Student: How does a nanobody grip a surface where greasy side chains lie among charged ones and stretches of polar backbone? That is the problem posed by this site on a heme-binding protein from Saprospirales.

The target sequence is: MKNILFLFLLILICINAGKAQETQPTFDLTLQGANQIMAAAVQYATSHHAPGAAITIVDDAGTMVLMQRMDGTFLISSEISYHKAQSAALFRFPTSKLEDNINNGRFALLSTGETSLKGGIPIVYHNNVIGAIGVSGAATADQDVEIATAGLTAAFLNEQ

The starting nanobody is: QVQLVESGGGLVQPGGSLRLSCAASGSVSNFLVVGWYRQAPGEQRESVASMTSGGATIYADSVKGRFTISRDNAKNTVALQMNSLKPEDTAVYYCHAYRESGWRLRDYWGQGTQVTVSS

Modelled complex:
């Protein structure tokens, strides 16, 4: 009786391990994670004397989680930073790739309706896009990318 | 597939120096950001030093002025020069990178190298 029950339990485990799945697990960016990324991005912008920055963090569906606009930043930068983050999340790659490809003649990318300005970068954890960061309103588009990248260094704090 | 392999760890006296190297099986010129992280026993992993594709560097306050990150695109390596080492620098050091490959952004971790600074 015990041996039959134990064997039945082992068979159930094996059956579940081999199944094709209608769903898959993913990682979700938490507010705590977003706050850590934001703090690192703001610290970088401040210590590197950015004249401003608007910083938006979105989830993997491109929905806003957190936004901060530093004092003195161009007002449009709040919306642009959100659109950069959203496009990075939905495309699963940096918006600089979109900009560079358009500048190199792949104008068809404009038809996607996504923001193709440098400064949006996916947040990747164990090969899963869990969100994105978008930055606008720094001294240059390259500094927008640097601020976003500095935020990503806080996203790599693996606590497992 | 990109693999990151750390080397250069070891035992060193306080005030000494070590140079860590991270070798990549793919081109390091495609790294959006590459950096060094460390984890001491019972501690959370922390960022130590990172470098962007444009060459900008980011250092933890605890290592600024003592550690220098560098990249050699020809050798496909990223190095961490660690000077004036302290017992508090004792940890496993990991290389991590975001890399673009085609239309994908992926992250990669090395297996780590032990650094021990003993008094």
């Amino acid at each position: 009786m015990k041996n039959i029950l134990f064997l039945f339990l082992l068979i159930l485990i094996c059956i579940n391990a081999g199944k094709a799945q209608e769903t898959q697990p993913t990682f979700d960016l938490t507010l705590q994670g977003a706050n850590q990324i934001m703090a690192a991005a703001v610290q970088y912008a401040t210590s590197h004397h950015a004249p401003g920055a608007a910083i938006t963090i979105v989830d993997d569906a491109g929905t806003m989680v957190l936004m901060q606009r530093m004092d003195g930043t161009f007002l449009i930068s709040s919306e642009i930073s959100y659109h950069k983050a959203q496009s990075a999340a939905l495309f699963r790659f940096p918006t600089s790739k979109l900009e560079d490809n358009i500048n190199n003649g792949r104008f068809a990318l404009l038809s996607t309706g996504e923001t193709s300005l440098k400064g949006g970068i996916p947040i990747v954890y164990h090969n899963n896009v869990i969100g994105a960061i978008g930055v606008s309103g720094a001294a240059t588009a390259d500094q927008d990318v640097e601020i976003a990248t500095a935020g990503l260094t806080a996203a790599f704090l693996n606590e497992q | 597939q990109v693999q990151l392999v750390e080397s250069g760890g070891g035992l060193v006296q306080p005030g000494g120096s070590l140079r860590l190297s991270c070798a990549a099986s793919g081109s390091v010129s495609n790294f959006l950001v590459v950096g060094w992280y460390r984890q001491a026993p019972g501690e959370q992993r922390e960022s130590v030093a990172s470098m962007t594709s444009g060459g900008a560097t980011i250092y933890a306050d605890s290592v600024k002025g003592r550690f220098t990150i560098s990249r050699d695109n020809a050798k496909n390596t990223v190095a961490l020069q660690m000077n004036s080492l302290k017992p508090e620098d004792t940890a496993v050091y990991y290389c991590h990178a975001y890399r673009e490959s085609g239309w994908r952004l992926r992250d990669y971790w090395g297996q780590g190298t032990q650094v021990t600074v003993s008094s």

Tutor: It has to cover nonpolar surface without leaving polar groups buried and unpaired. Every structure and binding outcome here is a prediction, with no measurement behind it. Numbering runs sequentially along each chain, with no antibody scheme, and mutations are always in the binder.

Student: The first variant has Y to R at position 98 and L to G at position 105, both in CDR3. What do those residues touch?

Tutor: Y98 hydrogen-bonds to the backbone of target V124 and rests against V124 and L152, while L105 covers target P94, P122 and V124. The calculation strongly disfavors the pair and finds no reliable binding arrangement. Adding charge and removing a side chain probably spoil a nonpolar patch, though the effects can't be separated.

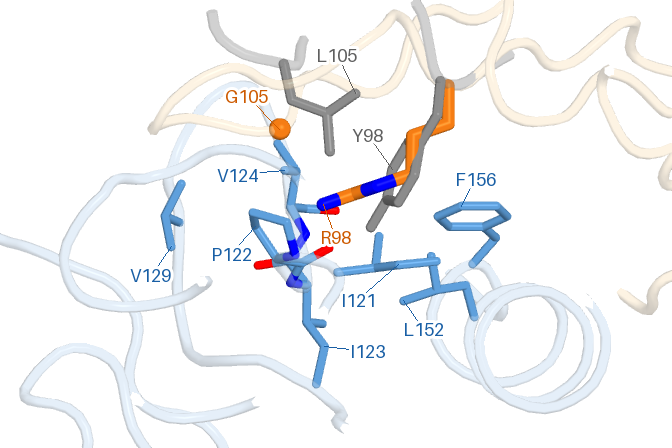
Y to R at position 98 and L to G at position 105, overlaid on the earlier pose near target P122, V124 and L152, with old side chains gray, new ones orange and target residues blue. Throughout, dashed lines are the polar contacts of just the one model drawn; the text goes by what most predictions agree on, which may be fewer bonds.

Student: What about T to S at position 52, in CDR2, with D to E at position 107, in CDR3?

Tutor: T52 lies against target T149, and D107 touches target V124 and bonds to the N127 backbone. The modelled interface improves, making this the running best. S52 keeps its contact, while E107 hydrogen-bonds to the backbones of both H126 and N127, perhaps thanks to its longer reach. Either mutation could be responsible.

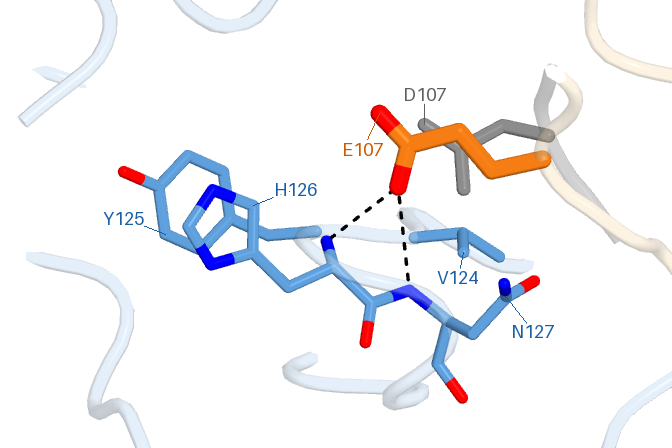
D to E at position 107, beside target V124, H126 and N127.

Student: Now G to W at position 102 and W to E at position 103?

Tutor: The G102 backbone bonds to target K97, and W103 lies against target F93, K97 and N101. The modelled interface deteriorates sharply. W102 only grazes K97, and E103 only grazes F93. A carboxylate is probably a poor substitute for a broad ring here, and the neighboring tryptophan doesn't take over the job.

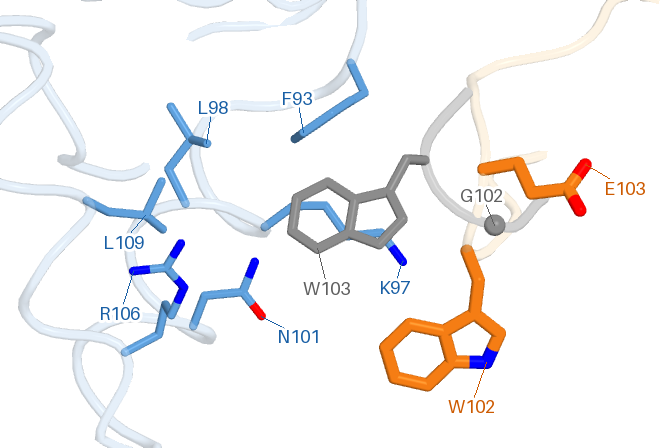
G to W at position 102 and W to E at position 103, near target F93, K97 and N101.

Student: In CDR2, how do S to K at position 52 and G to H at position 54 fare?

Tutor: S52 meets target T149, and G54 brushes target Y44. This variant is heavily disfavored by the calculation, with no dependable pose. Two bulkier residues may crowd a loop lying close to the target's helices.

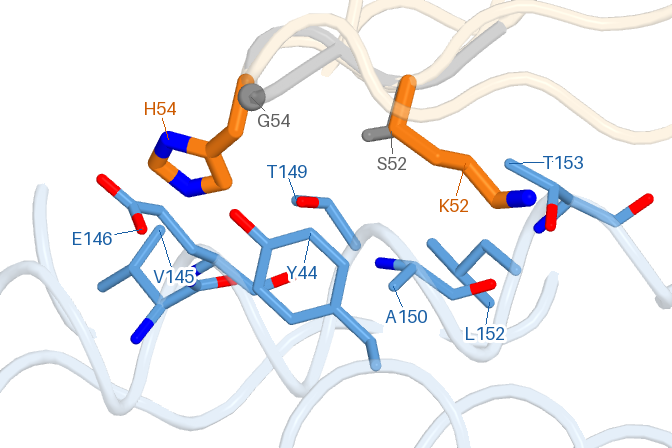
S to K at position 52 and G to H at position 54, overlaid on the earlier pose near target Y44 and T149.

Student: And G to D at position 55?

Tutor: G55 has no lasting contact with the target. The modelled interface is essentially unchanged, so the running best stays. D55 finds no partner either, and presumably its charge remains in water.

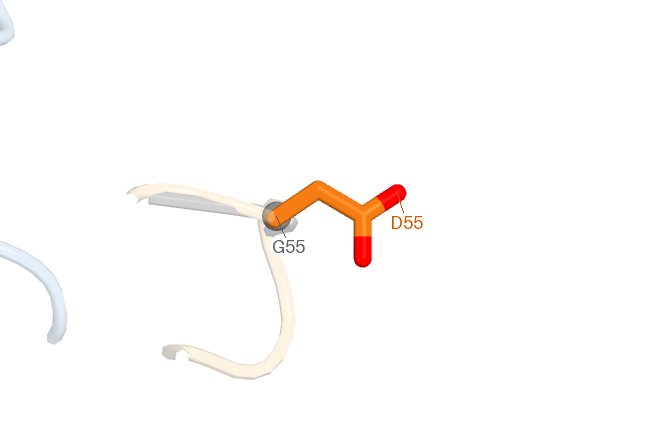
G to D at position 55, with no target residue close enough to draw.

Student: What does V to M at position 34, in CDR1, do?

Tutor: V34 makes no steady contact with the target. The modelled interface improves greatly, and the mutation is carried forward. M34 has no steady contact either, but hydrogen bonds appear from the binder's G54 backbone to target Y44, and from binder Y98 to the target A155 backbone. Methionine may repack the nanobody's interior and settle its loops, though the contacts don't establish that.

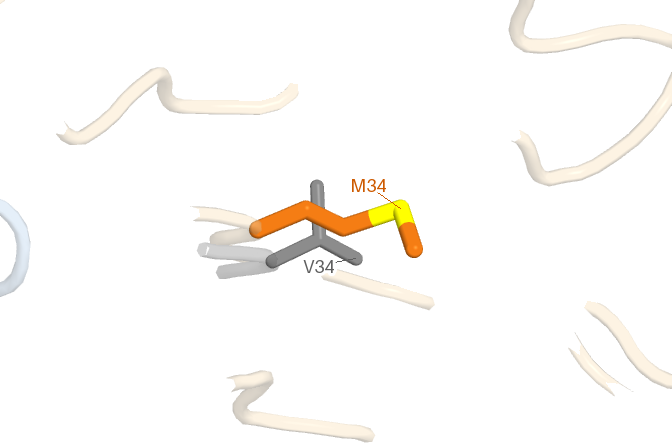
V to M at position 34, with no target residue near enough to show.

Student: Next, M to Y at position 51 and S to T at position 53?

Tutor: M51 skims target T153, and S53 skims target T149. The calculation disfavors this variant. Both replacements stay as peripheral as before, but binder R45 loses its salt bridge to target E159, Y98 its bond to target A155, and V33 its contact with target L152. The added bulk may disturb how the binder sits.

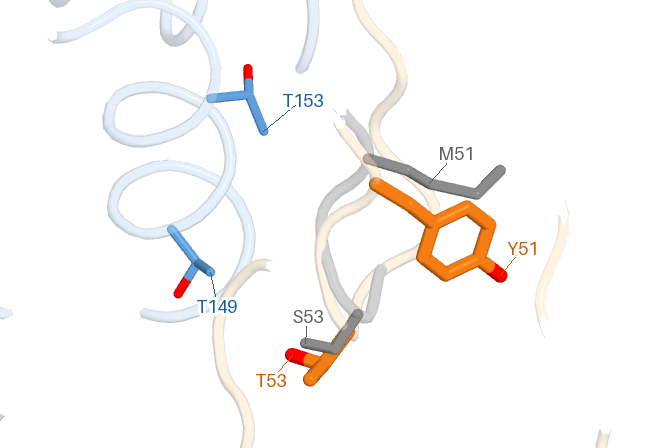
M to Y at position 51 and S to T at position 53, near target T149 and T153.

Student: Suppose we take S to T at position 52 with G to D at position 102?

Tutor: S52 sits against target T149, and G102 now touches target K97 only lightly. The modelled interface deteriorates badly. T52 still meets T149, but D102 gains no steady partner despite the nearby lysine. The pose shifts, and binder Y37 loses its hold on target F156 and E159. Either mutation might drive the movement.

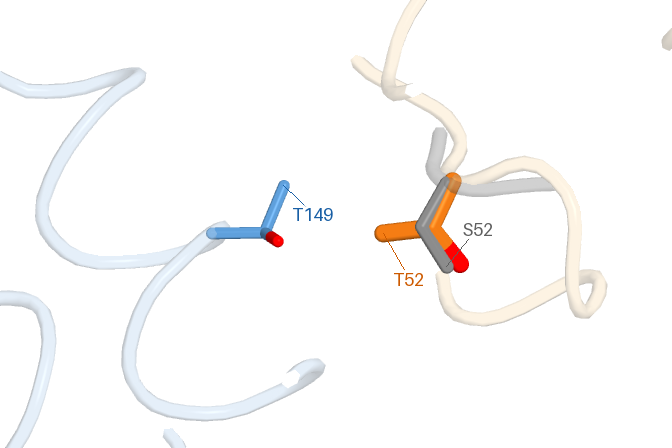
S to T at position 52 near target T149, with the old binder overlaid on the new pose.

Student: How about A to D at position 56, in CDR2?

Tutor: A56 nestles against target Y44 and A150. The calculation strongly disfavors the change. D56 keeps Y44 but loses A150, and the binder's S50, S52 and G54 all lose contacts. A spot that suits a methyl group is probably too tight and nonpolar for a carboxylate.

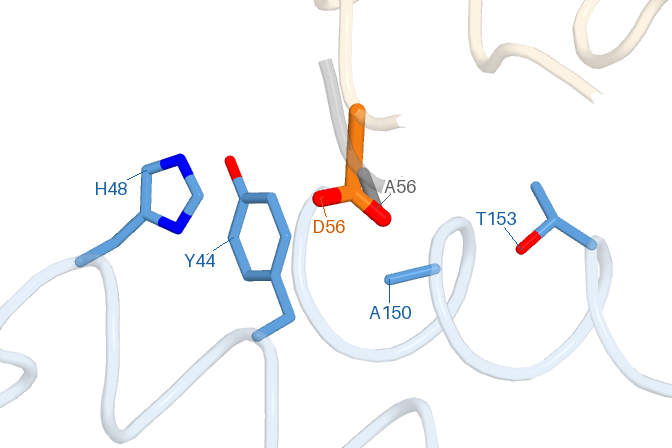
A to D at position 56, beside target Y44 and A150.

Student: What happens with I to L at position 58 and R to W at position 104?

Tutor: I58 rests on target T153 and A154, while R104 merely brushes target F91, R92 and F93. The pair is favored by the calculation and becomes the running best. L58 keeps the same partners, and W104 settles against R92 and F93. Binder E100 gains a salt bridge to target K97, and S50 a bond to the T153 backbone. Tryptophan plausibly suits an arginine and an aromatic ring better than another positive charge does, but neither mutation is tested alone.

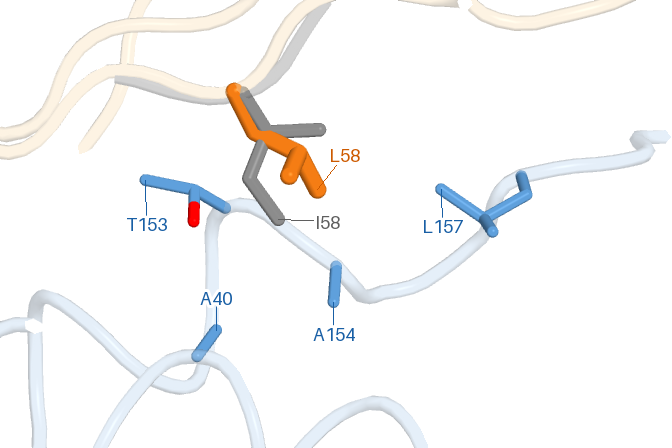
I to L at position 58, near target T153 and A154.

Student: Then L to I at position 32 and G to N at position 102?

Tutor: L32 grazes target I121 and T149, and the G102 backbone bonds to target K97. Here the modelled interface deteriorates. I32 sits more firmly on T149, but N102 lacks the K97 bond, and binder W104 lets go of target R92 and F93. CDR3 may need a backbone shape that glycine adopts more easily.

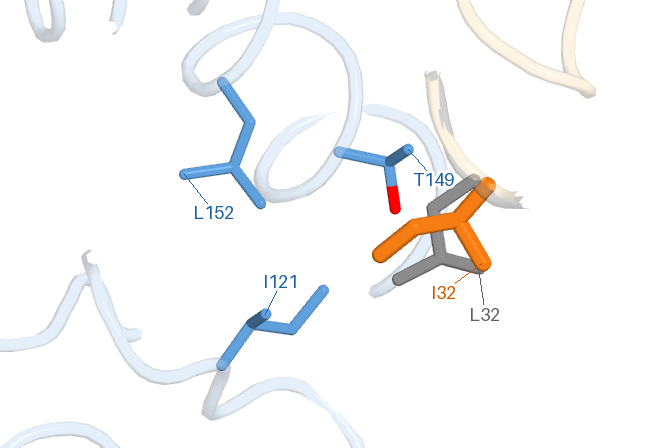
L to I at position 32, near target I121 and T149.

Student: And V to P at position 33 with R to S at position 106?

Tutor: V33 contacts target L152 and T153, and R106 has only a glancing contact with target N127. The calculation disfavors this by a wide margin. The replacements keep those contacts, yet the binder's G54 and Y98 lose their bonds to target Y44 and A155. Proline, rigid and lacking a backbone NH, could distort the framework of the binding face, although S106 may share the blame.

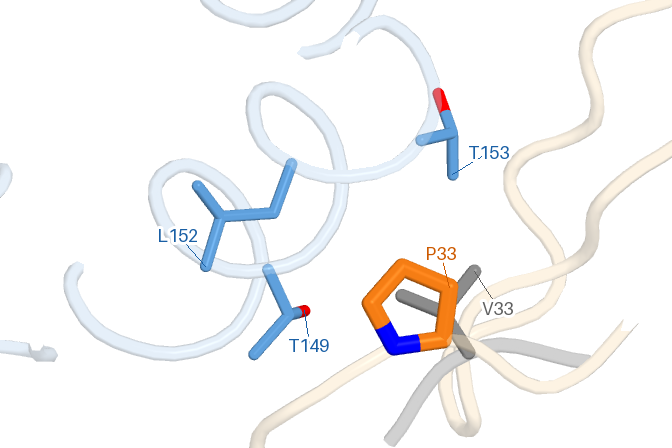
V to P at position 33, beside target L152 and T153.

Student: What about S to H at position 52?

Tutor: Starting from serine against target T149, the modelled interface deteriorates. H52 touches target Y44, T149 and A150 and hydrogen-bonds to E146, but binder G54 loses its Y44 bond and A56 leaves A150. The ring seems to win contacts by displacing its neighbors.

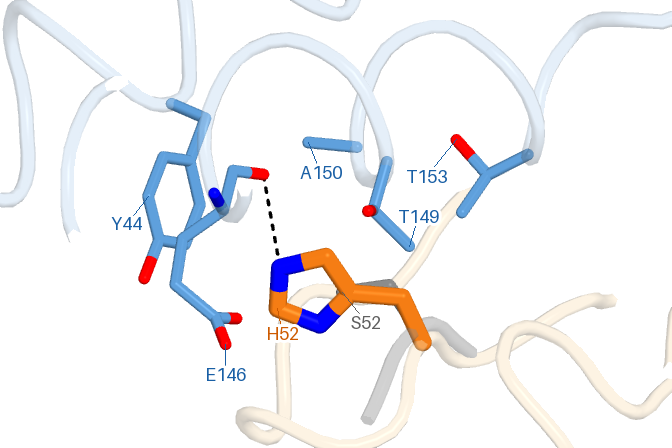
S to H at position 52, among target Y44, E146, T149 and A150.

Student: And S to T at position 52, on its own?

Tutor: Again the serine lies against target T149, and the change is disfavored by the calculation. T52 keeps that contact, but the binder's S50 and G54 lose their bonds to target T153 and Y44. Even one extra methyl appears to crowd the loop, suggesting that serine contributed to the earlier gain alongside E107.

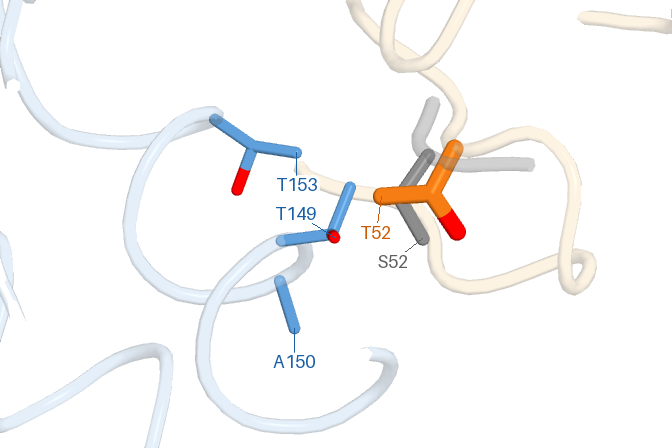
S to T at position 52, near target T149, A150 and T153.

Student: How does G to V at position 102 with L to D at position 105 turn out?

Tutor: G102 bonds through its backbone to target K97, and L105 covers target V124. The modelled interface deteriorates markedly. V102 moves against target F93, D105 bonds to target N127, and binder Y98 loses its bonds to both V124 and A155. The new polar contact probably can't repay the lost nonpolar cover and rearranged loop.

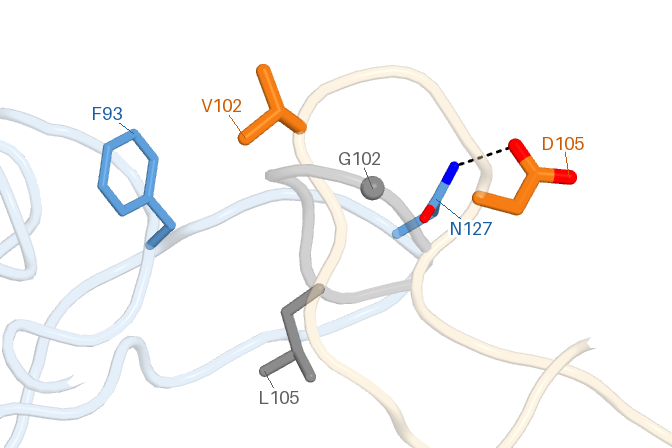
G to V at position 102 and L to D at position 105, near target F93 and N127, with the old binder overlaid on the new pose.

Student: Which design comes out best overall?

Tutor: The one carrying M34, S52, L58, W104 and E107. Its interface is confidently modelled, and the calculation strongly favors it over the start.

Its sequence is: QVQLVESGGGLVQPGGSLRLSCAASGSVSNFLVMGWYRQAPGEQRESVASMSSGGATLYADSVKGRFTISRDNAKNTVALQMNSLKPEDTAVYYCHAYRESGWWLREYWGQGTQVTVSS

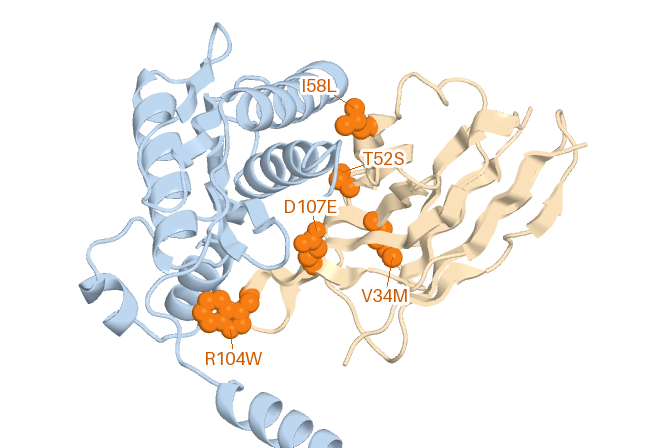
The whole final complex, with the target pale blue, the binder pale orange and side chains that differ from the start as orange spheres.

Student: So what does this target want from a binder?

Tutor: The predictions favor a compact CDR2 against target Y44, T149 and A150, with serine at 52, glycine at 54 and alanine at 56. Nonpolar V33 and L58 cover target L152 to A154, and methionine at 34 helps, apparently indirectly. The binder's framework residues Y37, R45 and S47 hold the target's tail from F156 to E159.

In CDR3, they favor aromatic or aliphatic side chains: Y98 and L105 on target V124, and tryptophans at 103 and 104 around target F93. Glutamates serve the polar edges, E100 pairing with target K97 and E107 with the H126 and N127 backbone.

They argue against bulk at 52 and acidic charge at 56. With less certainty, since these come only in pairs, they also argue against proline at 33, replacing G102, and charge at 98, 103 or 105.